Redesigning a minibinder against a PsbP C-terminal domain-containing protein

The target is a PsbP C-terminal domain-containing protein from Flavobacteriaceae.

Target sequence: MKNLILIIILIPLLTIAQENKEIIKYEKDSYSLEYPSNWVLNDSGENGTKIFLYPTNSESSDIFTENINLIVQNLTDPTITLEKYKGLVEKQISGMLTEPKISSSEIENKNGLKCHQLIAEGKSGDYKFKTIIYTYLINKQIYSLTFVTLYDNYEKNHIESLRIMDSFNLTKN

Starting binder: SKLKEDIIKKMKKFLDDKLSRIPDDDEEEKAKYRALFEEYKEQILSSKNPFAFLFPYLIEFVM

The two are predicted to dock like this:
């Protein structure tokens, strides 16, 4: 019976900690994303992003902030499949990073949406990066949802970041 | 910054590779990609997060 009492005590503490972060639902146009209140959302269109999300505990610099961003683009060639587009992204990343390590897979997010997950790490300038990209092809548009962080900072927010990434959904389609 | 300089340098390699695949006498097509590169370079130089938008802007050069 003593072990049950210890388990009961731990369960409420974990529940309380989880409940201290409010989950915010962002809806605009035809898509939605869910994120915890310790992240800041910017939808001003900076650098062509539909959404730019960053954690309040991120390292501040003039050059880089750890973030999740959404970019939506129309395909200029409507015959491009998601698999072909993934290959183009892999080629691009390999050219932008020094000593790149890239892996990819087809996954389904928590809302049943199929996407390609690309995971990459490599160097640019004086920095080593880790990035995770969920790519959706919906109605001839590419939705690129990207988590990018410094490699050494990846463990700090990656679980929370992947939960945000996995929450992407369609609201009017 | 060294990050922005590195990004622009690597983007220039993508531009040069793209230009090498365009027929030598098609100056209109070459000018299109040079203008696109300058637009992206300006966005990188003005950005606090230049790495965040690499993938969609460069896809045209890889195709």
């Amino acid at each position: 019976m003593k072990n049950l009492i210890l388990i009961i005590i731990l369960i409420p503490l974990l529940t309380i900690a989880q409940e201290n972060k409010e989950i915010i639902k962002y809806e605009k146009d035809s898509y939605s994303l869910e994120y915890p209140s310790n992240w800041v959302l910017n939808d001003s269109g900076e650098n062509g992003t539909k959404i730019f999300l960053y954690p309040t505990n991120s390292e501040s610099s003039d050059i880089f902030t750890e973030n999740i961003n959404l970019i939506v683009q129309n395909l200029t060639d409507p015959t491009i499949t998601l698999e072909k587009y993934k290959g183009l992204v892999e080629k691009q990343i390999s050219g932008m990073l020094t000593e790149p390590k890239i892996s990819s897979s087809e996954i389904e997010n928590k809302n049943g949406l199929k996407c390609h997950q690309l995971i990459a790490e490599g160097k640019s300038g004086d920095y080593k990066f880790k990035t995770i990209i969920y790519t959706y092809l919906i109605n001839k548009q590419i939705y690129s949802l990207t988590f990018v962080t410094l490699y050494d900072n990846y463990e700090k927010n990656h679980i929370e970041s992947l939960r945000i990434m996995d929450s992407f959904n369609l609201t009017k389609n | 910054s060294k990050l922005k300089e590195d990004i622009i340098k690597k983007m220039k390699k993508f531009l040069d590779d793209k230009l090498s695949r365009i027929p030598d006498d098609d100056e209109e097509e070459k000018a299109k990609y040079r203008a696109l590169f300058e637009e992206y370079k300006e966005q990188i130089l003005s950005s606090k997060n230049p790495f965040a938008f690499l993938f969609p802007y460069l896809i045209e050069f890889v195709m």

Every structure and binding effect described here is computed, not measured.

Trial 1. What happens when the starting binder, our first baseline, takes F51Y, F55W and P56I in helix 3? Binder F51 rests on target L97, F129 and V148, F55 on target Q92, I93, I133 and T146, and P56 on target I71.

Prediction: The modelled interface improves, and this design becomes the baseline. In a shifted pose, Y51 lies against target I63, F64, S124, Y127 and F129, hydrogen bonding to the backbones of I63 and S124. W55 takes over the patch F51 leaves and adds target M96 and T131, while I56 meets target T49 and F52. The larger rings may fill this mostly nonpolar surface better, though the trial cannot credit any one substitution.

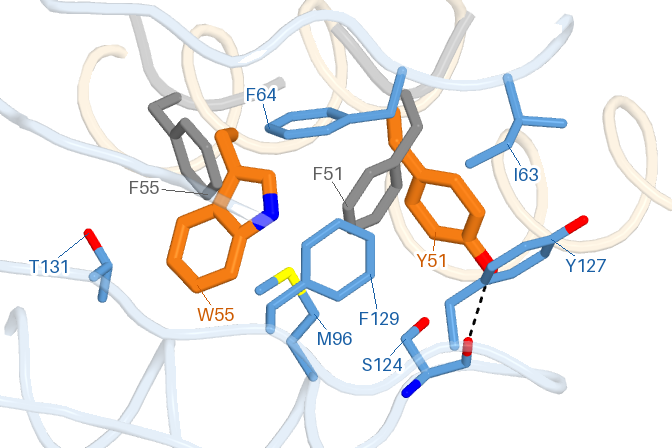
F55W and F51Y, with the old binder overlaid on the new pose, old side chains gray, new ones orange, and target I63, F64, M96, S124, Y127, F129 and T131 blue. Each close-up shows one of several predicted models, with close polar atoms joined by dashes; the description keeps to bonds found in a majority of the models.

Trial 2. How does the binder fare with D17Y in helix 1 and E60W and V62W in helix 3? D17 grazes target K91 and Q92, E60 contacts target G48, I71 and Q73, and V62 nestles among target Y85, L88, V89 and Q92.

Prediction: It underperforms badly in silico, so the baseline stays. No reliable binding pose emerges, leaving no new contacts to interpret. One possibility is that tryptophans are too bulky for these already occupied sites.

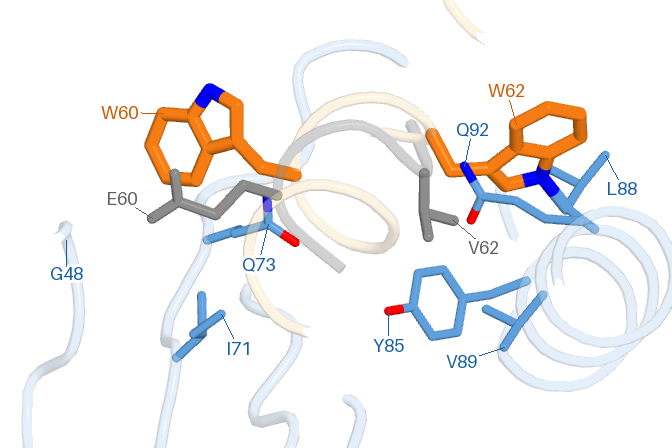
V62W and E60W, with target G48, I71, Q73, Y85, L88, V89 and Q92.

Trial 3. What follows from Y40R, N49K and Y51R? Binder Y40, in helix 2, has no lasting target contact. N49, in the loop before helix 3, touches target F64 and hydrogen bonds to target T65, while Y51 sits among the target's aromatic rings.

Prediction: The predicted effect is strongly negative, and nothing is kept. R40 reaches target N47 and K49 turns toward target S61 and D62, but R51 only brushes target F64 and T65. Losing the aromatic packing at binder position 51 is a plausible cause.

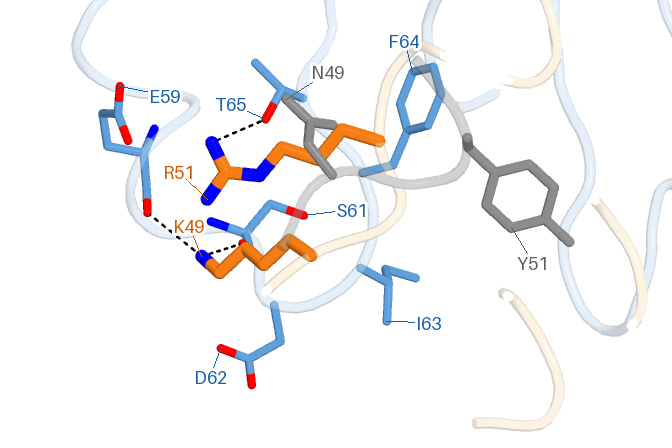
Y51R and N49K, with the old binder overlaid on the new pose, near target S61, D62, I63, F64 and T65.

Trial 4. Binder Q43, in helix 2, hydrogen bonds to the backbone of target E46. What does Q43R do?

Prediction: The modelled interface deteriorates, and Q43 stays. Arginine loses that bond and merely skims target N47 and G48. The binder shifts, gaining contacts through L3 but pulling Y51 off target I63, which appears to be a poor exchange.

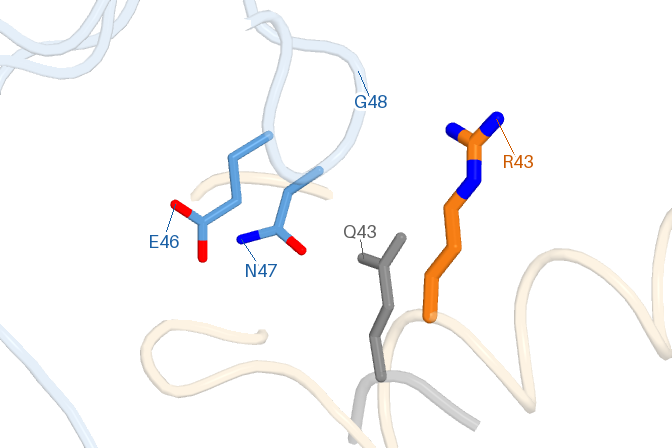
Q43R beside target E46, N47 and G48.

Trial 5. What about Y40R alone, replacing the helix 2 tyrosine that makes no consistent contact with the target?

Prediction: This design outperforms the baseline in silico and replaces it. R40 only grazes target G48. Elsewhere, binder A52, W55 and I59 gain packing against target F64, I93 and V89, respectively, while E60 leaves target I71. The benefit may be indirect, since the arginine's own contact hardly explains it.

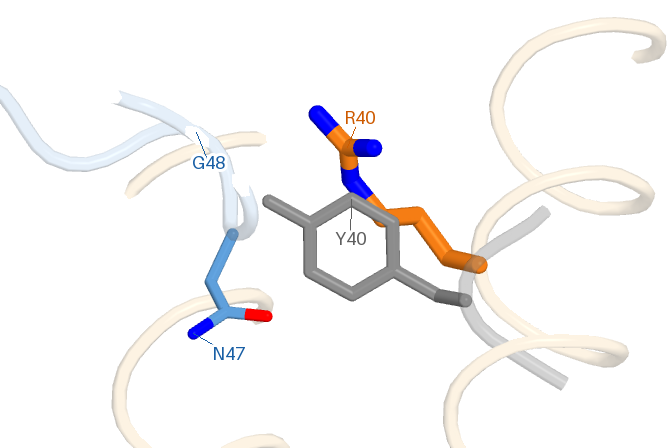
Y40R beside target N47 and G48.

Trial 6. How do D17V, N49Q and Y51G play out? In this baseline, binder D17 forms a salt bridge with target K91, N49 hydrogen bonds to target F64 and T65, and Y51 lies against target I63, F64, S124, Y127 and F129.

Prediction: The modelled interface deteriorates sharply, and the baseline holds. Q49 preserves the asparagine's contacts, but V17 loses the salt bridge and G51 keeps only a backbone hydrogen bond to target I63. The missing ring probably matters, and glycine may also loosen helix 3, although these effects cannot be separated from the other changes.

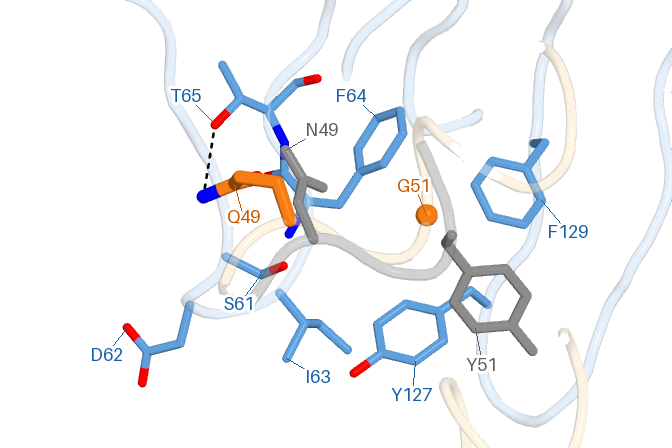
N49Q and Y51G, with target I63, F64, T65, Y127 and F129.

Trial 7. Near the end of helix 3, binder V62 leans on target Y85, L88 and V89. What comes of V62L?

Prediction: The predicted effect is negative, so valine remains. Leucine keeps those partners and adds target Q92, yet binder L58 loses its backbone hydrogen bond to Q92 and I59 loses target V89. The longer side chain may nudge its neighbours away from the target helix.

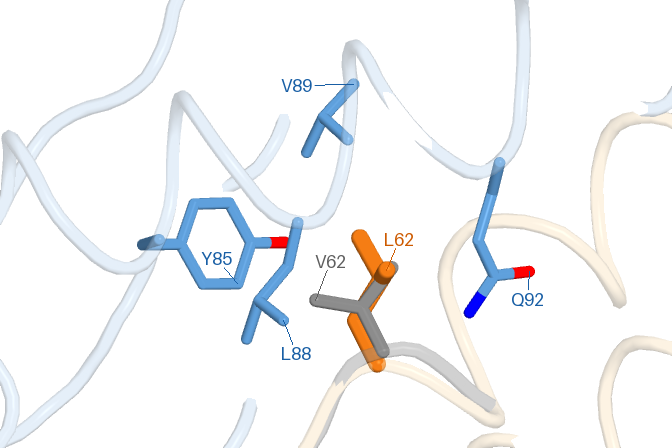
V62L against target Y85, L88, V89 and Q92.

Trial 8. Binder F53, in helix 3, rests against target N47. How does F53L compare?

Prediction: The modelled interface improves, and F53L joins the baseline. Leucine still touches target N47, and binder Y57 gains a hydrogen bond to that residue. A smaller side chain may give the tyrosine room to reach this polar loop.

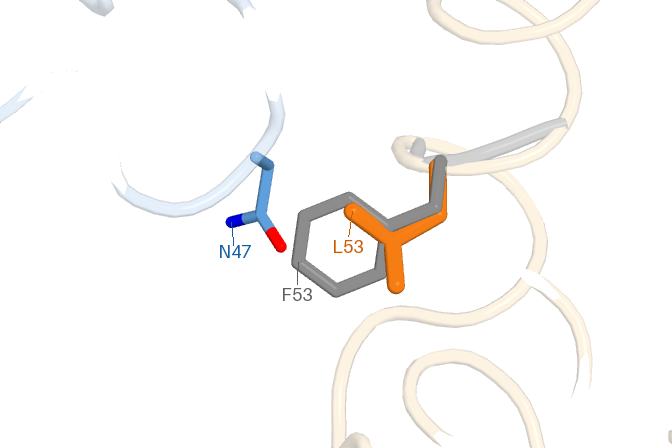
F53L next to target N47.

Trial 9. What is the effect of D16E, Q43K and I56P? Binder D16, in helix 1, has no regular partner, Q43 now just brushes target N47, and I56 covers target T49 and F52.

Prediction: The combination underperforms in silico and is dropped. E16 stays unengaged, K43 hydrogen bonds to the backbone of target E46, and P56 touches target T49, N69 and I71 but not F52. Binder Y57 also loses its bond to target N47. Proline lacks the backbone NH that helices use and may alter how helix 3 sits, but it is not tested alone.

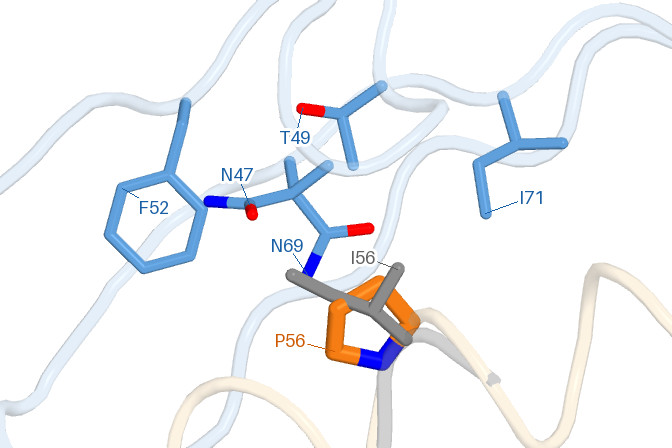
I56P among target N47, T49, F52, N69 and I71.

Trial 10. What does N49K do by itself, given that this binder loop asparagine touches target F64 and hydrogen bonds to target T65?

Prediction: The predicted effect is about neutral, and N49 is retained. Lysine gives up the hydrogen bonds but lies along target I63 and F64, perhaps compensating through its long carbon chain. With Y40R favorable alone and N49K tolerated here, Y51R becomes the likeliest source of the loss in trial 3, although the baselines differ.

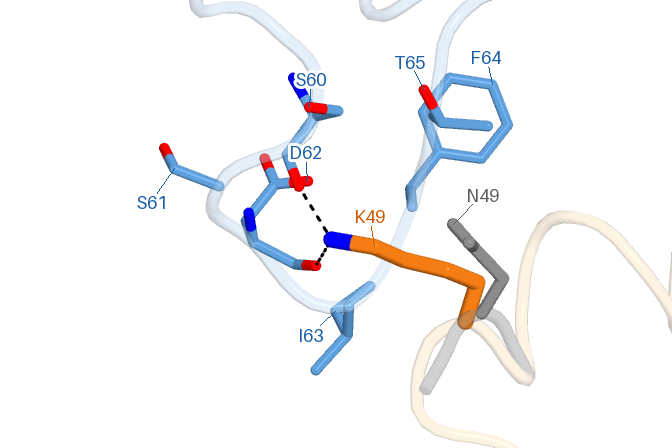
N49K alongside target residues S60 through T65.

Trial 11. Where do Y51F, L58A and V62L lead, all in helix 3? Binder Y51 hydrogen bonds to target I63 and S124, L58 contacts target Q92, I93 and M96, and V62 meets target Y85, L88, V89 and Q92.

Prediction: The design underperforms by a wide margin in silico and is set aside. The pose changes, with F51 moving onto target M96, L97, F129 and V148, the patch W55 holds in the baseline. A58 retains only target Q92, and L62 only target L88 and Q92. The tyrosine hydroxyl may help position the helix, but V62L is already unfavorable alone and L58A removes packing too.

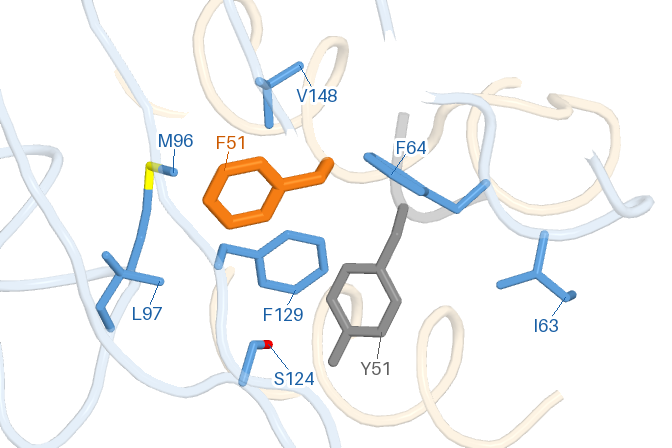
Y51F, with target I63, F64, M96, L97, S124, F129 and V148.

Trial 12. How does the binder respond to F14L, D17E and L53M? In helix 1, F14 lies on target Q92 and M96, and D17 pairs with target K91. In helix 3, L53 touches target N47.

Prediction: The modelled interface deteriorates, leaving the baseline in place. L14 loses target M96, E17 forms no salt bridge, and M53 makes no lasting contact. The bond from binder Y57 to target N47 disappears too. Each substitution looks conservative, yet each gives up a contact, and any of them could contribute.

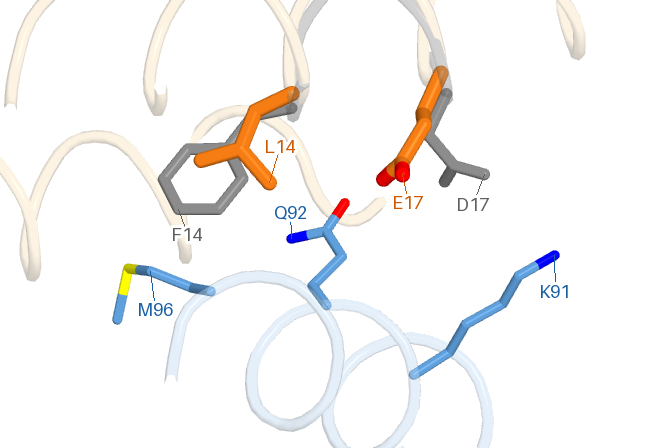
F14L and D17E near target K91, Q92 and M96.

Trial 13. Binder L3, early in helix 1, touches target I63. What happens with L3E?

Prediction: The modelled interface is about as good as before, and the baseline keeps L3. Glutamate still contacts target I63, while binder K10 gains a hydrogen bond to target S124 and Y51 loses one. This position may be exposed enough to accommodate a charge.

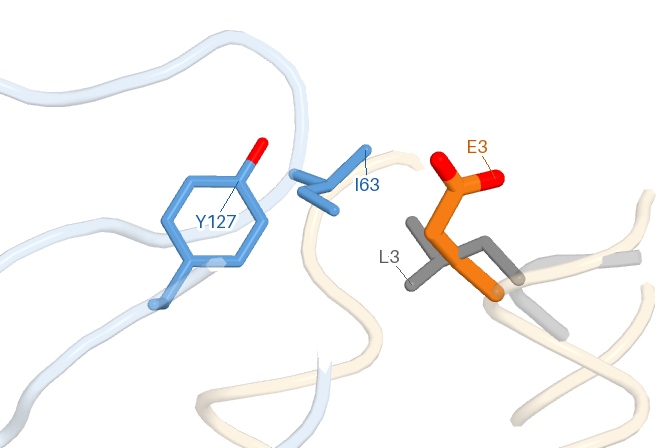
L3E near target I63 and Y127.

Trial 14. Binder W55, in helix 3, spans target I93, M96, L97, F129, T131 and V148. What does W55L bring?

Prediction: The predicted effect is large and negative, so W55 stays. Leucine reaches only target I93, and the binder shifts, breaking the backbone hydrogen bond between its Y51 and target I63. Being hydrophobic seems insufficient here, probably because leucine is too small to cover such a broad patch.

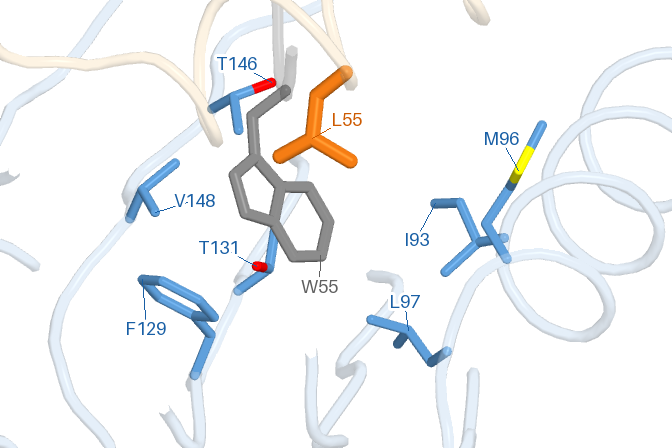
W55L among target I93, M96, L97, F129, T131, T146 and V148.

Trial 15. How does A52T fare at the helix 3 position where the binder's alanine meets target F64?

Prediction: It roughly matches the baseline in silico and is not adopted. Threonine contacts target F52 and hydrogen bonds to the backbone of target T65. However, it leaves target F64, and binder L58 loses target M96, so gains and losses may cancel.

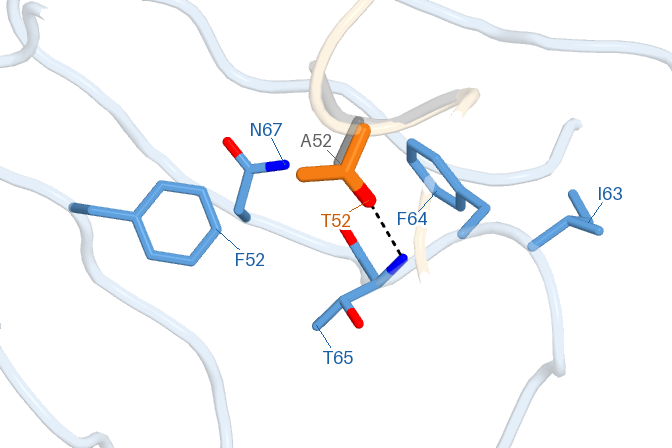
A52T, with target F52, I63, F64, T65 and N67.

Trial 16. Binder R40, in helix 2, lightly touches target N47 and G48. What is the result of R40S?

Prediction: The modelled interface deteriorates greatly, and arginine is retained. Serine has no stable target contact. Elsewhere, binder Y51 and Y57 lose hydrogen bonds to target S124 and N47, respectively, and A52 leaves target F64. Direct contacts at position 40 do not account for so large a change, though arginine's charge or reach may help orient the binder.

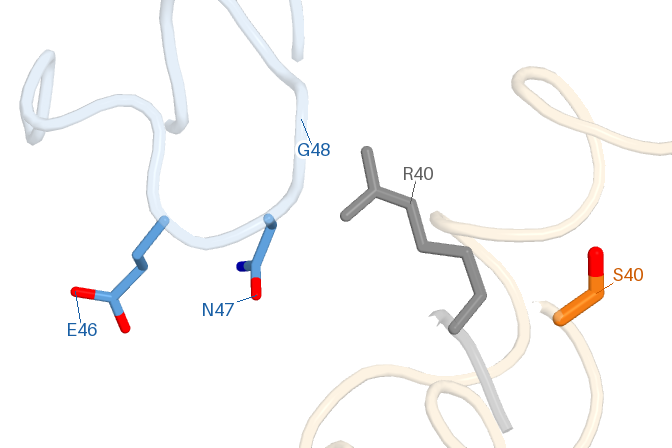
R40S beside target E46, N47 and G48.

Trial 17. What do F14L, L58A and M63L do together? Binder F14 and L58 share target Q92 and M96, and L58 also meets target I93. M63, at the binder's C terminus, lies on target Q73, L75, I80 and Y85.

Prediction: Their predicted effect is negative, and none is carried forward. L14 keeps only target Q92, and A58 touches target M96 and bonds to Q92 through its backbone but loses I93. L63 trades target I80 for I142. Thinner packing along the target helix is a reasonable explanation, with no single substitution isolated.

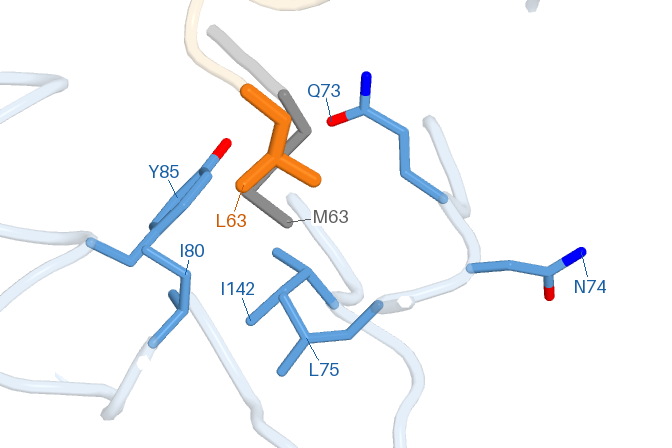
M63L among target Q73, N74, L75, I80, Y85 and I142.

Trial 18. What about W55F, where the binder's tryptophan covers target I93, M96, L97, F129, T131 and V148?

Prediction: Phenylalanine underperforms in silico, and the baseline stands. F55 holds target M96, F129 and V148 but loses the rest. The setback is smaller than with leucine, suggesting that an aromatic ring does part of the job and tryptophan's broader ring system does more.

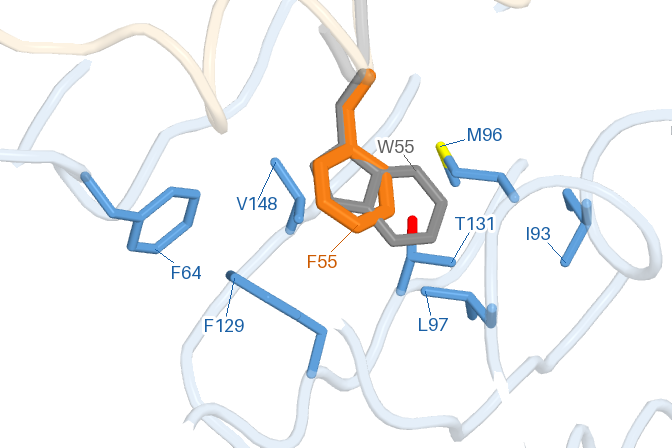
W55F, with target F64, I93, M96, L97, F129, T131 and V148.

The best design overall carries Y40R, F51Y, F53L, F55W and P56I, and it far outperforms the starting binder in silico.

Final binder: SKLKEDIIKKMKKFLDDKLSRIPDDDEEEKAKYRALFEERKEQILSSKNPYALLWIYLIEFVM

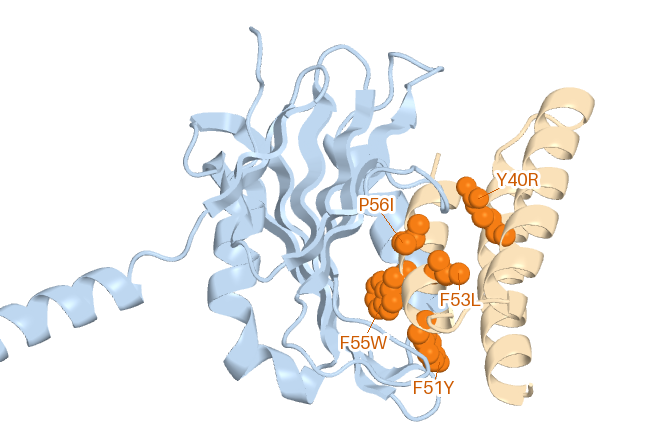
The whole final complex, with the target pale blue, the binder pale orange and side chains that differ from the start as orange spheres.

The predictions favor a binder that lays helix 3 across the target's hydrophobic surface. The clearest preference is at binder position 55, where tryptophan outperforms phenylalanine and, by more, leucine on the patch around target M96, L97, F129 and V148. At position 51 they favor tyrosine, which combines aromatic packing with hydrogen bonding to target S124, although it is only ever changed alongside other residues.

Around these anchors, the predictions favor leucine over phenylalanine at binder position 53, valine over leucine at 62, and arginine at 40, for reasons the contacts leave unclear. Hydrophobic F14, I56, L58 and M63, and the D17 salt bridge to target K91, have support only from combined substitutions. Binder positions 3, 49 and 52 tolerate the single substitutions tried. The changes to avoid, on this computed evidence, are shrinking W55, placing serine at 40 or arginine at 43, and combinations that replace Y51 or put tryptophans at 60 and 62.